Interviewer: The target is a quercetin dioxygenase-like cupin family protein from Actinomycetes: MRVTETPNAVMTTYASPTQGSQELSVWRVEMKATAQGPVHVVDSEQVWTGLSGHARISLGTEELELKAGEALVLPAGVERQVTATEDFTAVVSGYGHAKVSVPGEDTDRGTPPWIS

The starting nanobody, numbered sequentially like the target, is: ELQLVESGGGLVQAGGSLTVSCAASGSTSDIFLMGWSRQAPGKERELVAEINSDGRTRYADTVKGRFTISRDNAKNTLYLQMNSLKPEDTAMYYCAAGGWLSTDDELFRYWGQGTQVTVSG

Computed backbone of the complex, before any changes:
Amino acid sequence: MRVTETPNAVMTTYASPTQGSQELSVWRVEMKATAQGPVHVVDSEQVWTGLSGHARISLGTEELELKAGEALVLPAGVERQVTATEDFTAVVSGYGHAKVSVPGEDTDRGTPPWIS
Amino acid sequence: ELQLVESGGGLVQAGGSLTVSCAASGSTSDIFLMGWSRQAPGKERELVAEINSDGRTRYADTVKGRFTISRDNAKNTLYLQMNSLKPEDTAMYYCAAGGWLSTDDELFRYWGQGTQVTVSG
């Protein structure tokens, strides 16, 4: 189990390629109320499963909500931004070699440490 | 918590060279980007150079070809080699770091206290 703390979230990696998987990464996201992540793009699909609290997710031109007991599919290639409207936790499942990019940058940033 | 401590500043004659260093200590697991910014008296702080975790670098136009940023991961130390120094390079030089999801608005979240570089003519 690996923990990565960012200014907006705490990421707890349960499984990933550096921890023995072949394809998938699974991690927990914890965000305090009012925390807002940046707009970013992932080159592969992610499934976000709500465990507690509530978040708003901007996905392309749509605004979605995620709360406990619900799941959302975030498609590859679509801009997203997650905002916790309450203290929020979720489990995320995704590709273990996912590449992340930020709008306005010419190249991707590679695979984040909570995914790889 | 991440701490950044600069050293190596000083007085240098125009045309000379100087290396400034930044020692990073504490948690570095989230760090994607490190860099140098500078602030001259009465001026706004400006980015000088940056290096990402893959080793890719970027430089301000005013320093391209004269300054080189580098990183020693084993020592957790960032360097800025400054050659062909000009009086206009006189400034406080700050080490900075940004995490994996930092963006243009909050690209650098961690800052050192700075080290003074003075170039006399």
């Amino acid at each position: 189990m690996r923990v990565t703390e960012t200014p907006n979230a705490v990421m707890t990696t349960y499984a990933s390629p550096t921890q023995g998987s072949q394809e998938l990464s699974v991690w927990r996201v914890e965000m305090k109320a009012t925390a807002q992540g940046p707009v970013h793009v992932v080159d592969s699909e992610q499934v976000w499963t709500g465990l507690s609290g509530h978040a708003r997710i901007s996905l392309g031109t749509e605004e979605l909500e995620l709360k406990a007991g619900e799941a959302l599919v975030l498609p590859a290639g679509v801009e997203r931004q997650v905002t916790a409207t309450e203290d929020f936790t979720a489990v995320v499942s995704g590709y273990g070699h996912a590449k992340v990019s930020v709008p306005g940058e010419d190249t991707d940033r590679g695979t984040p440490p909570w995914i790889s | 918590e991440l701490q950044l401590v600069e050293s190596g500043g000083g007085l240098v004659q125009a045309g000379g060279s100087l290396t400034v260093s930044c020692a990073a200590s504490g948690s570095t697991s989230d760090i994607f980007l490190m860099g140098w910014s500078r602030q001259a008296p009465g001026k706004e702080r400006e980015l000088v150079a940056e290096i990402n975790s893959d080793g890719r670098t970027r430089y301000a136009d005013t320093v391209k070809g004269r300054f080189t940023i580098s990183r020693d991961n084993a020592k957790n130390t960032l360097y800025l080699q400054m050659n062909s120094l000009k009086p206009e390079d006189t400034a406080m030089y700050y080490c900075a770091a940004g995490g994996w999801l930092s963006t243009d608005d909050e690209l650098f979240r961690y800052w050192g206290q700075g080290t003074q570089v003075t170039v006399s003519g």

Designer: The structures and outcomes here are computed, so they are plausible predictions rather than measurements.

Interviewer: What do F32W in CDR1 and G99K in CDR3 do?

Designer: They are expected to help, and this mutant becomes the parent. Trp32 rests on target Arg109 as phenylalanine did, while position 99 still only grazes it. The binder shifts, trading backbone hydrogen bonds to Arg109 for one from Leu101 to target Asn8. Its Arg56 gains a salt bridge with target Asp108, although its Asp54 also nears that like charge.

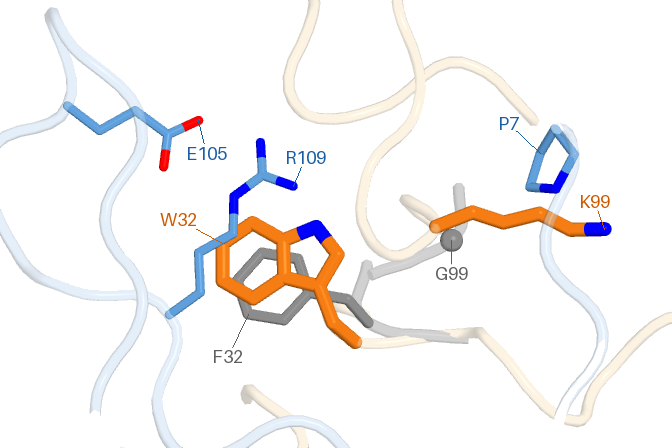
F32W and G99K beside target Pro7, Glu105 and Arg109, with old side chains gray, new ones orange and target residues blue. Throughout, dashed lines are the polar contacts of just the one model drawn; only those that persist from model to model count as bonds in the text.

Interviewer: And S53D in CDR2 with L107R in CDR3?

Designer: Computed binding goes up, and both edits stay. Leu107 merely lay against target Glu105, whereas arginine forms a salt bridge with it. That pairing may explain the gain, since the binder's Asp53 makes no consistent contact here.

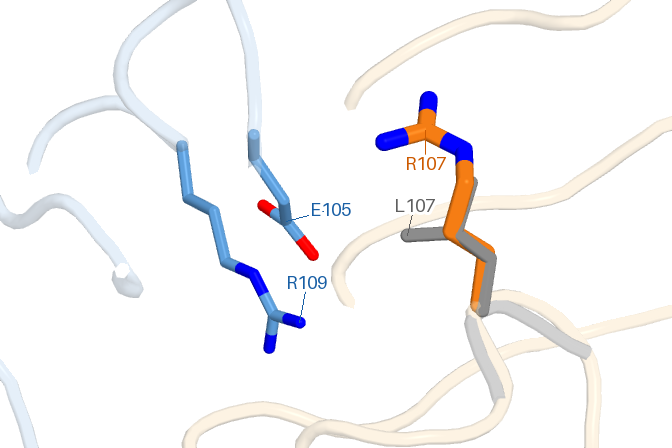
L107R with target Glu105 and Arg109.

Interviewer: What about S29G and W32P in CDR1?

Designer: That mutant is predicted to bind far worse, with no reliable placement on the target. The parent's Ser29 makes little contact, but Trp32 covers target Arg109. Losing that ring, or altering the loop's flexibility, could be responsible.

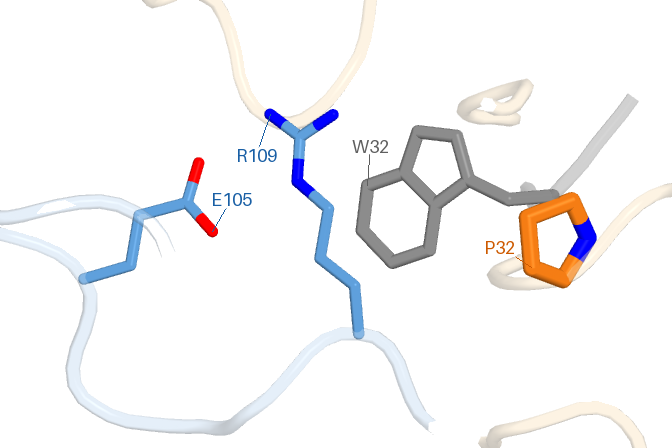
W32P with target Glu105 and Arg109.

Interviewer: How about one edit per loop: W32Y, D54Q and W100H?

Designer: The predicted effect is strongly negative, and the pose is uncertain. The parent's Trp100 lies along the target loop from Arg109 to Trp114, a surface histidine is probably too small to cover. The other edits may contribute.

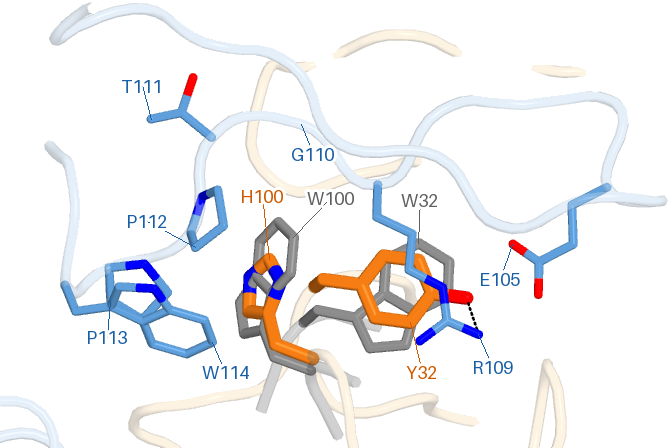
W100H and W32Y with target Glu105 and Arg109 through Trp114.

Interviewer: And D30E, W32R and R56K, across CDR1 and CDR2?

Designer: Computed binding drops sharply, leaving no trustworthy pose. Arg32 would bring positive charge near target Arg109, and lysine may not reproduce Arg56's hold on both the side chain and backbone of target Asp108.

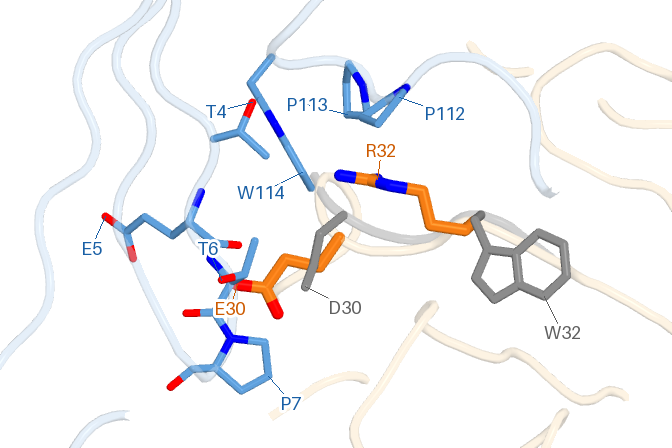
W32R and D30E overlaid on the parent's pose, with target Thr4 through Pro7 and Pro112 through Trp114.

Interviewer: What happens with D30Y and K99W?

Designer: They are expected to hurt. Both rings settle against target Thr6 and Pro7, but the binder moves, losing its salt bridge to Asp108 and backbone hydrogen bond to Asn8. The added packing and restored bonds to target Arg109 apparently don't compensate.

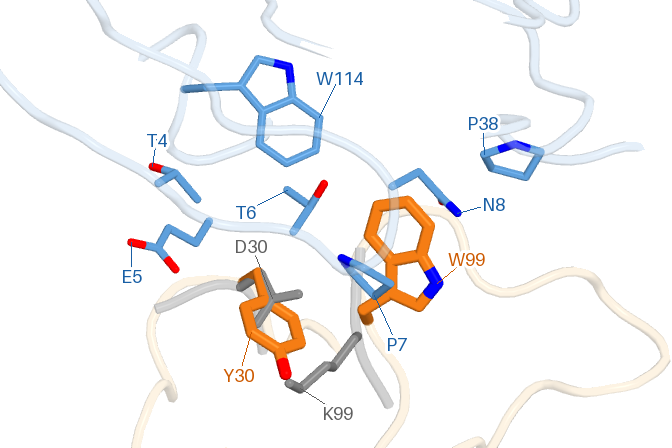
D30Y and K99W with target Thr4 through Asn8 and Pro38.

Interviewer: And D30L with R56Y?

Designer: By the model, this mutant is much less likely to bind, and its position is unresolved. Tyrosine cannot replace Arg56's charge opposite target Asp108, though changing the binder's Asp30 beside target Thr6 may also matter.

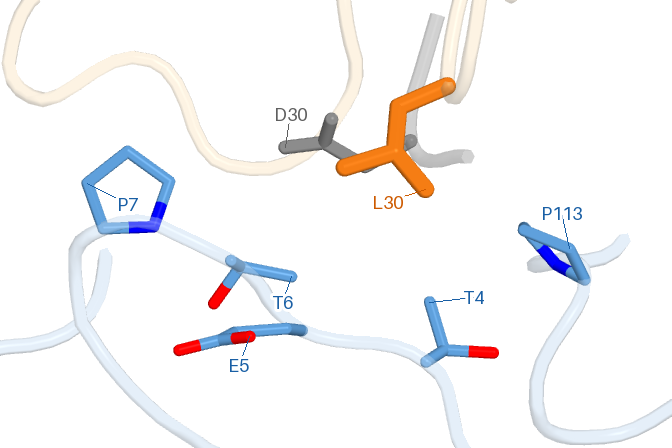
D30L with target Thr4 through Pro7 and Pro113.

Interviewer: What do D54T and R107H give?

Designer: A large predicted loss, without a dependable pose. The parent's Asp54 only brushes target Gly110, so the likelier cause is short, mostly neutral histidine giving up the salt bridge to target Glu105.

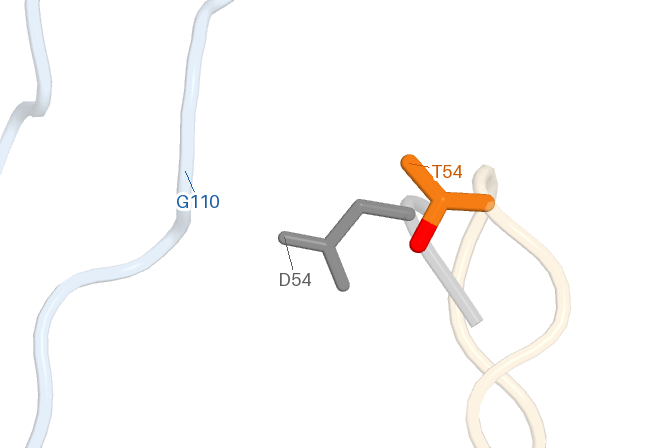
D54T with target Gly110.

Interviewer: How do W100H and D104V fare in CDR3?

Designer: They are predicted to make binding much worse. His100 keeps target Pro112 through Trp114 but releases Arg109 through Thr111, and the binder's hydrogen bond to target Asn8 disappears. Val104 adds contact with target Pro38, apparently too little to offset this.

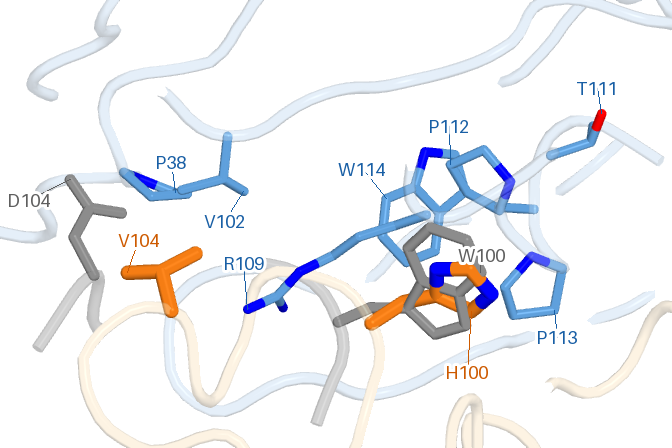
W100H and D104V with target Pro38, Val102, Arg109 and Thr111 through Trp114.

Interviewer: And D54P with L101A, in CDR2 and CDR3?

Designer: Computed binding falls steeply. Ala101 keeps the backbone bond to target Asn8 and touches Thr6, but loses leucine's reach to Pro38, His40 and Trp114. That suggests this patch needs bulk, although proline could also disturb CDR2.

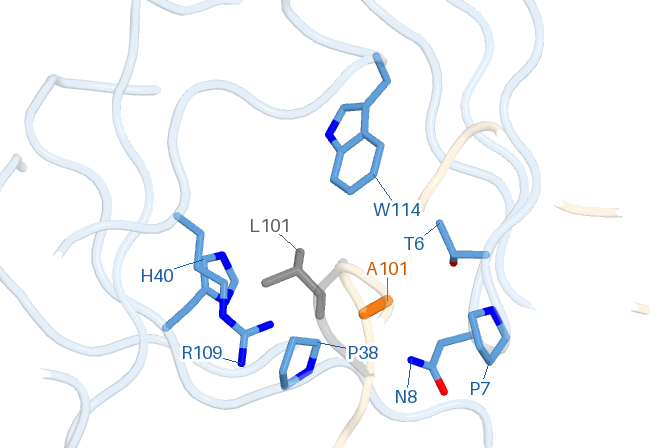
L101A with target Thr6, Asn8, Pro38, His40 and Trp114.

Interviewer: What about N52Q in CDR2, with L101W and S102E in CDR3?

Designer: This mutant is predicted to bind better and becomes the parent. Trp101 retains leucine's contacts and spreads onto target Thr6, Ala9, Met11, Gly37 and Trp48, a largely nonpolar surface suited to a broad ring. The binder's Glu102 meets target Pro7, its Thr103 hydrogen-bonds to target Asn8 and the Gln36 backbone, and its Gln52 stays peripheral. Tryptophan is a plausible driver, but its effect isn't isolated.

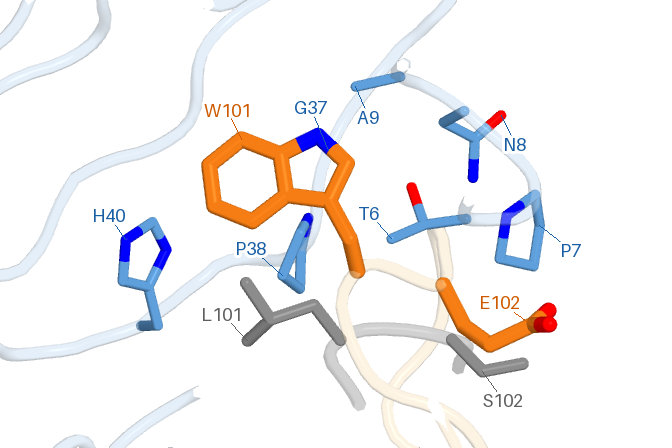
L101W and S102E with target Thr6 through Ala9, Gly37, Pro38 and His40.

Interviewer: And D53M with W101P?

Designer: They are expected to hurt badly. Of tryptophan's target partners, proline retains only Thr6 and Pro38, and it lacks a backbone NH to donate. The binder's hydrogen bonds to target Asn8 vanish, while its Met53 finds no lasting partner.

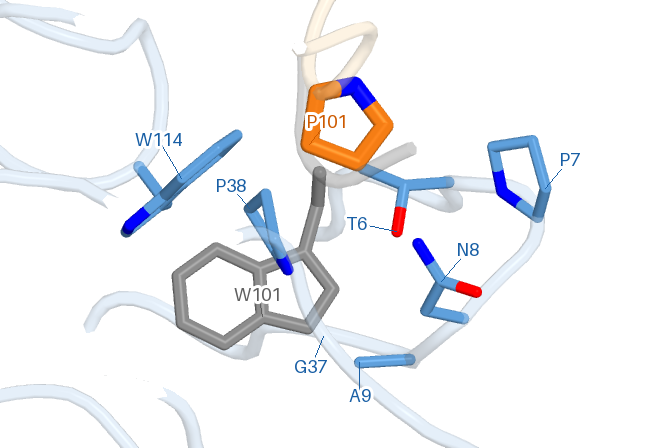
W101P with target Thr6 through Ala9, Gly37, Pro38 and Trp114.

Interviewer: What comes of D30Y, K99S and W101S?

Designer: The predicted effect is heavily negative. Ser101 hydrogen-bonds to target Thr6 and Asn8, and Tyr30 forms a backbone bond with target Glu5. These polar contacts seem a poor exchange for tryptophan's packing. The binder's Trp100 also loses target Gly110 and Thr111.

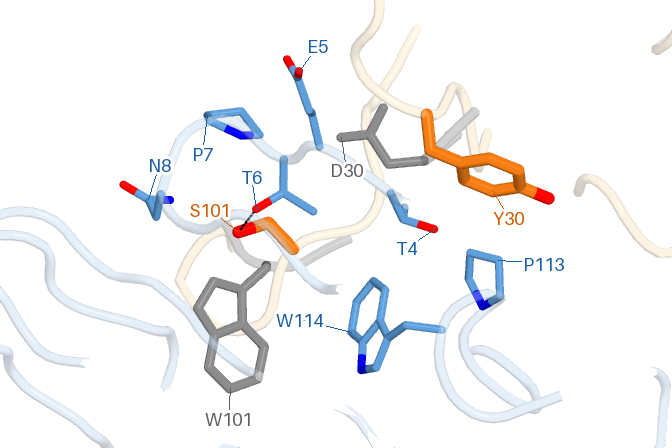
W101S and D30Y with target Thr4 through Asn8, Pro113 and Trp114.

Interviewer: And W32I with K99M?

Designer: The model makes binding far less likely and cannot place the mutant reliably. In the parent, Trp32 leans on target Arg109 and Lys99 on target Pro7. Isoleucine offers arginine no aromatic face, which may be part of the cost.

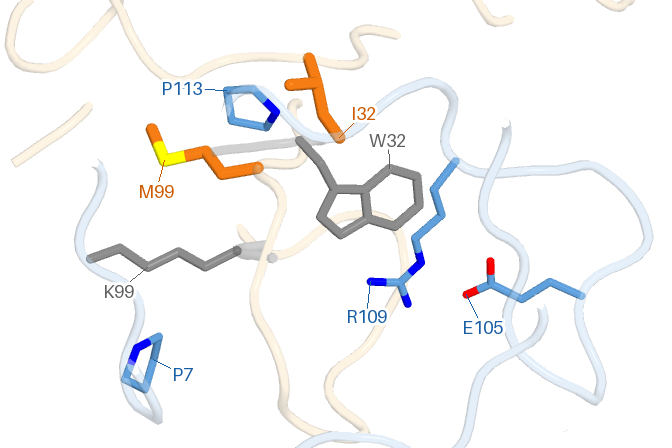
W32I and K99M with target Pro7, Glu105, Arg109 and Pro113.

Interviewer: How about K99W and D105I, both in CDR3?

Designer: Computed binding goes far down, with no credible pose. The binder's Asp105 only skims the target around Val102 and Arg109, so the contacts don't readily explain this. Both mutants carrying Trp99 fare worse, but neither isolates it.

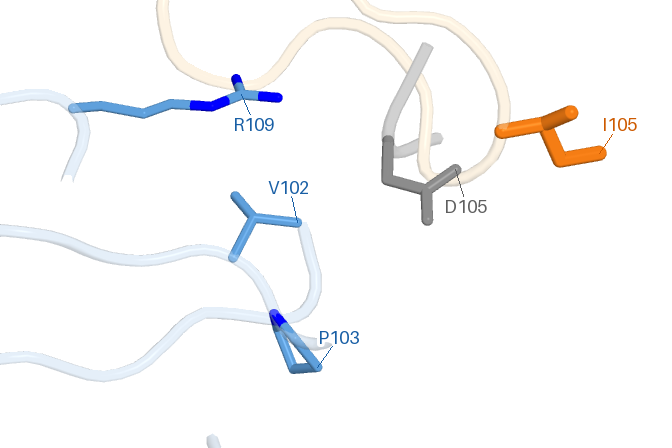
D105I overlaid on the parent's pose, with target Val102, Pro103 and Arg109.

Interviewer: And D54G with W100L?

Designer: This mutant is predicted to bind much worse, and its placement is unclear. Glycine removes a like charge near target Asp108, but leucine probably cannot match Trp100's span over target Val100 and Arg109 through Trp114.

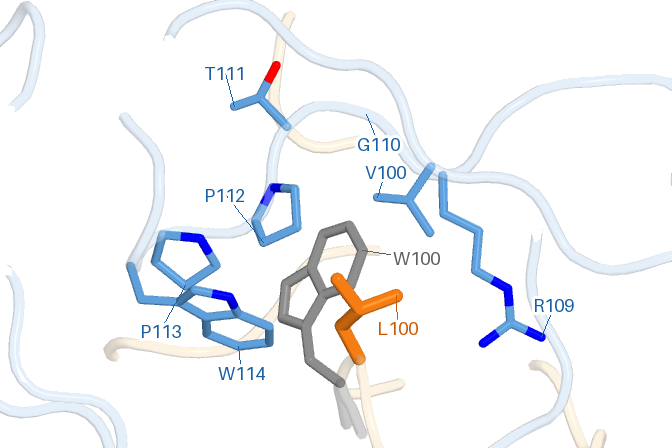
W100L with target Val100 and Arg109 through Trp114.

Interviewer: What do W32F and W101F do?

Designer: They are expected to hurt greatly. Phe32 still meets target Arg109. Phe101 keeps target Pro38, His40, Trp114 and the Asn8 bond and adds Val100, but loses Thr6, Ala9, Met11, Gly37 and Trp48. Ring size at 101 therefore seems to matter, beyond aromatic character.

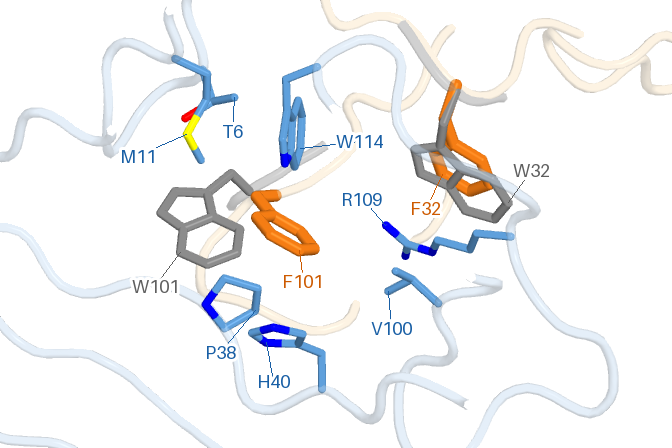
W101F and W32F with target Thr6, Met11, Pro38, His40, Val100, Arg109 and Trp114.

Interviewer: Which design comes out best overall?

Designer: The one carrying F32W, N52Q, S53D, G99K, L101W, S102E and L107R. It is predicted to bind far better than the start, with a confidently modelled interface.

Its sequence is: ELQLVESGGGLVQAGGSLTVSCAASGSTSDIWLMGWSRQAPGKERELVAEIQDDGRTRYADTVKGRFTISRDNAKNTLYLQMNSLKPEDTAMYYCAAGKWWETDDERFRYWGQGTQVTVSG

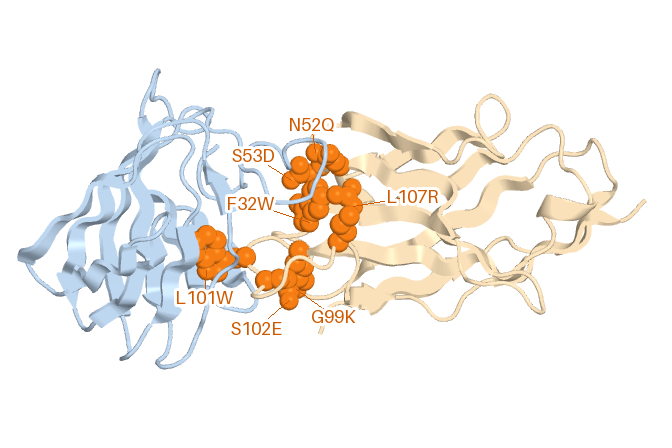
The final complex, with the target pale blue, the binder pale orange and side chains that differ from the start as orange spheres.

Interviewer: So what does this target want from a binder?

Designer: The predictions favor neighboring tryptophans in CDR3: Trp100 along the target loop from Arg109 to Trp114, and Trp101 against the patch around target Met11, Pro38, His40 and Trp48. Hydrogen bonds from the binder's Trp101 backbone and Thr103 secure target Asn8. Around that core, they favor an aromatic residue at 32 against target Arg109, and arginines at 56 and 107 opposite target Asp108 and Glu105.

They disfavor shrinking either CDR3 tryptophan, replacing those arginines, or adding bulky rings at binder positions 30 and 99, where aspartate and lysine sit against target Thr6 and Pro7. Every mutant combines edits, so each positional preference remains an inference.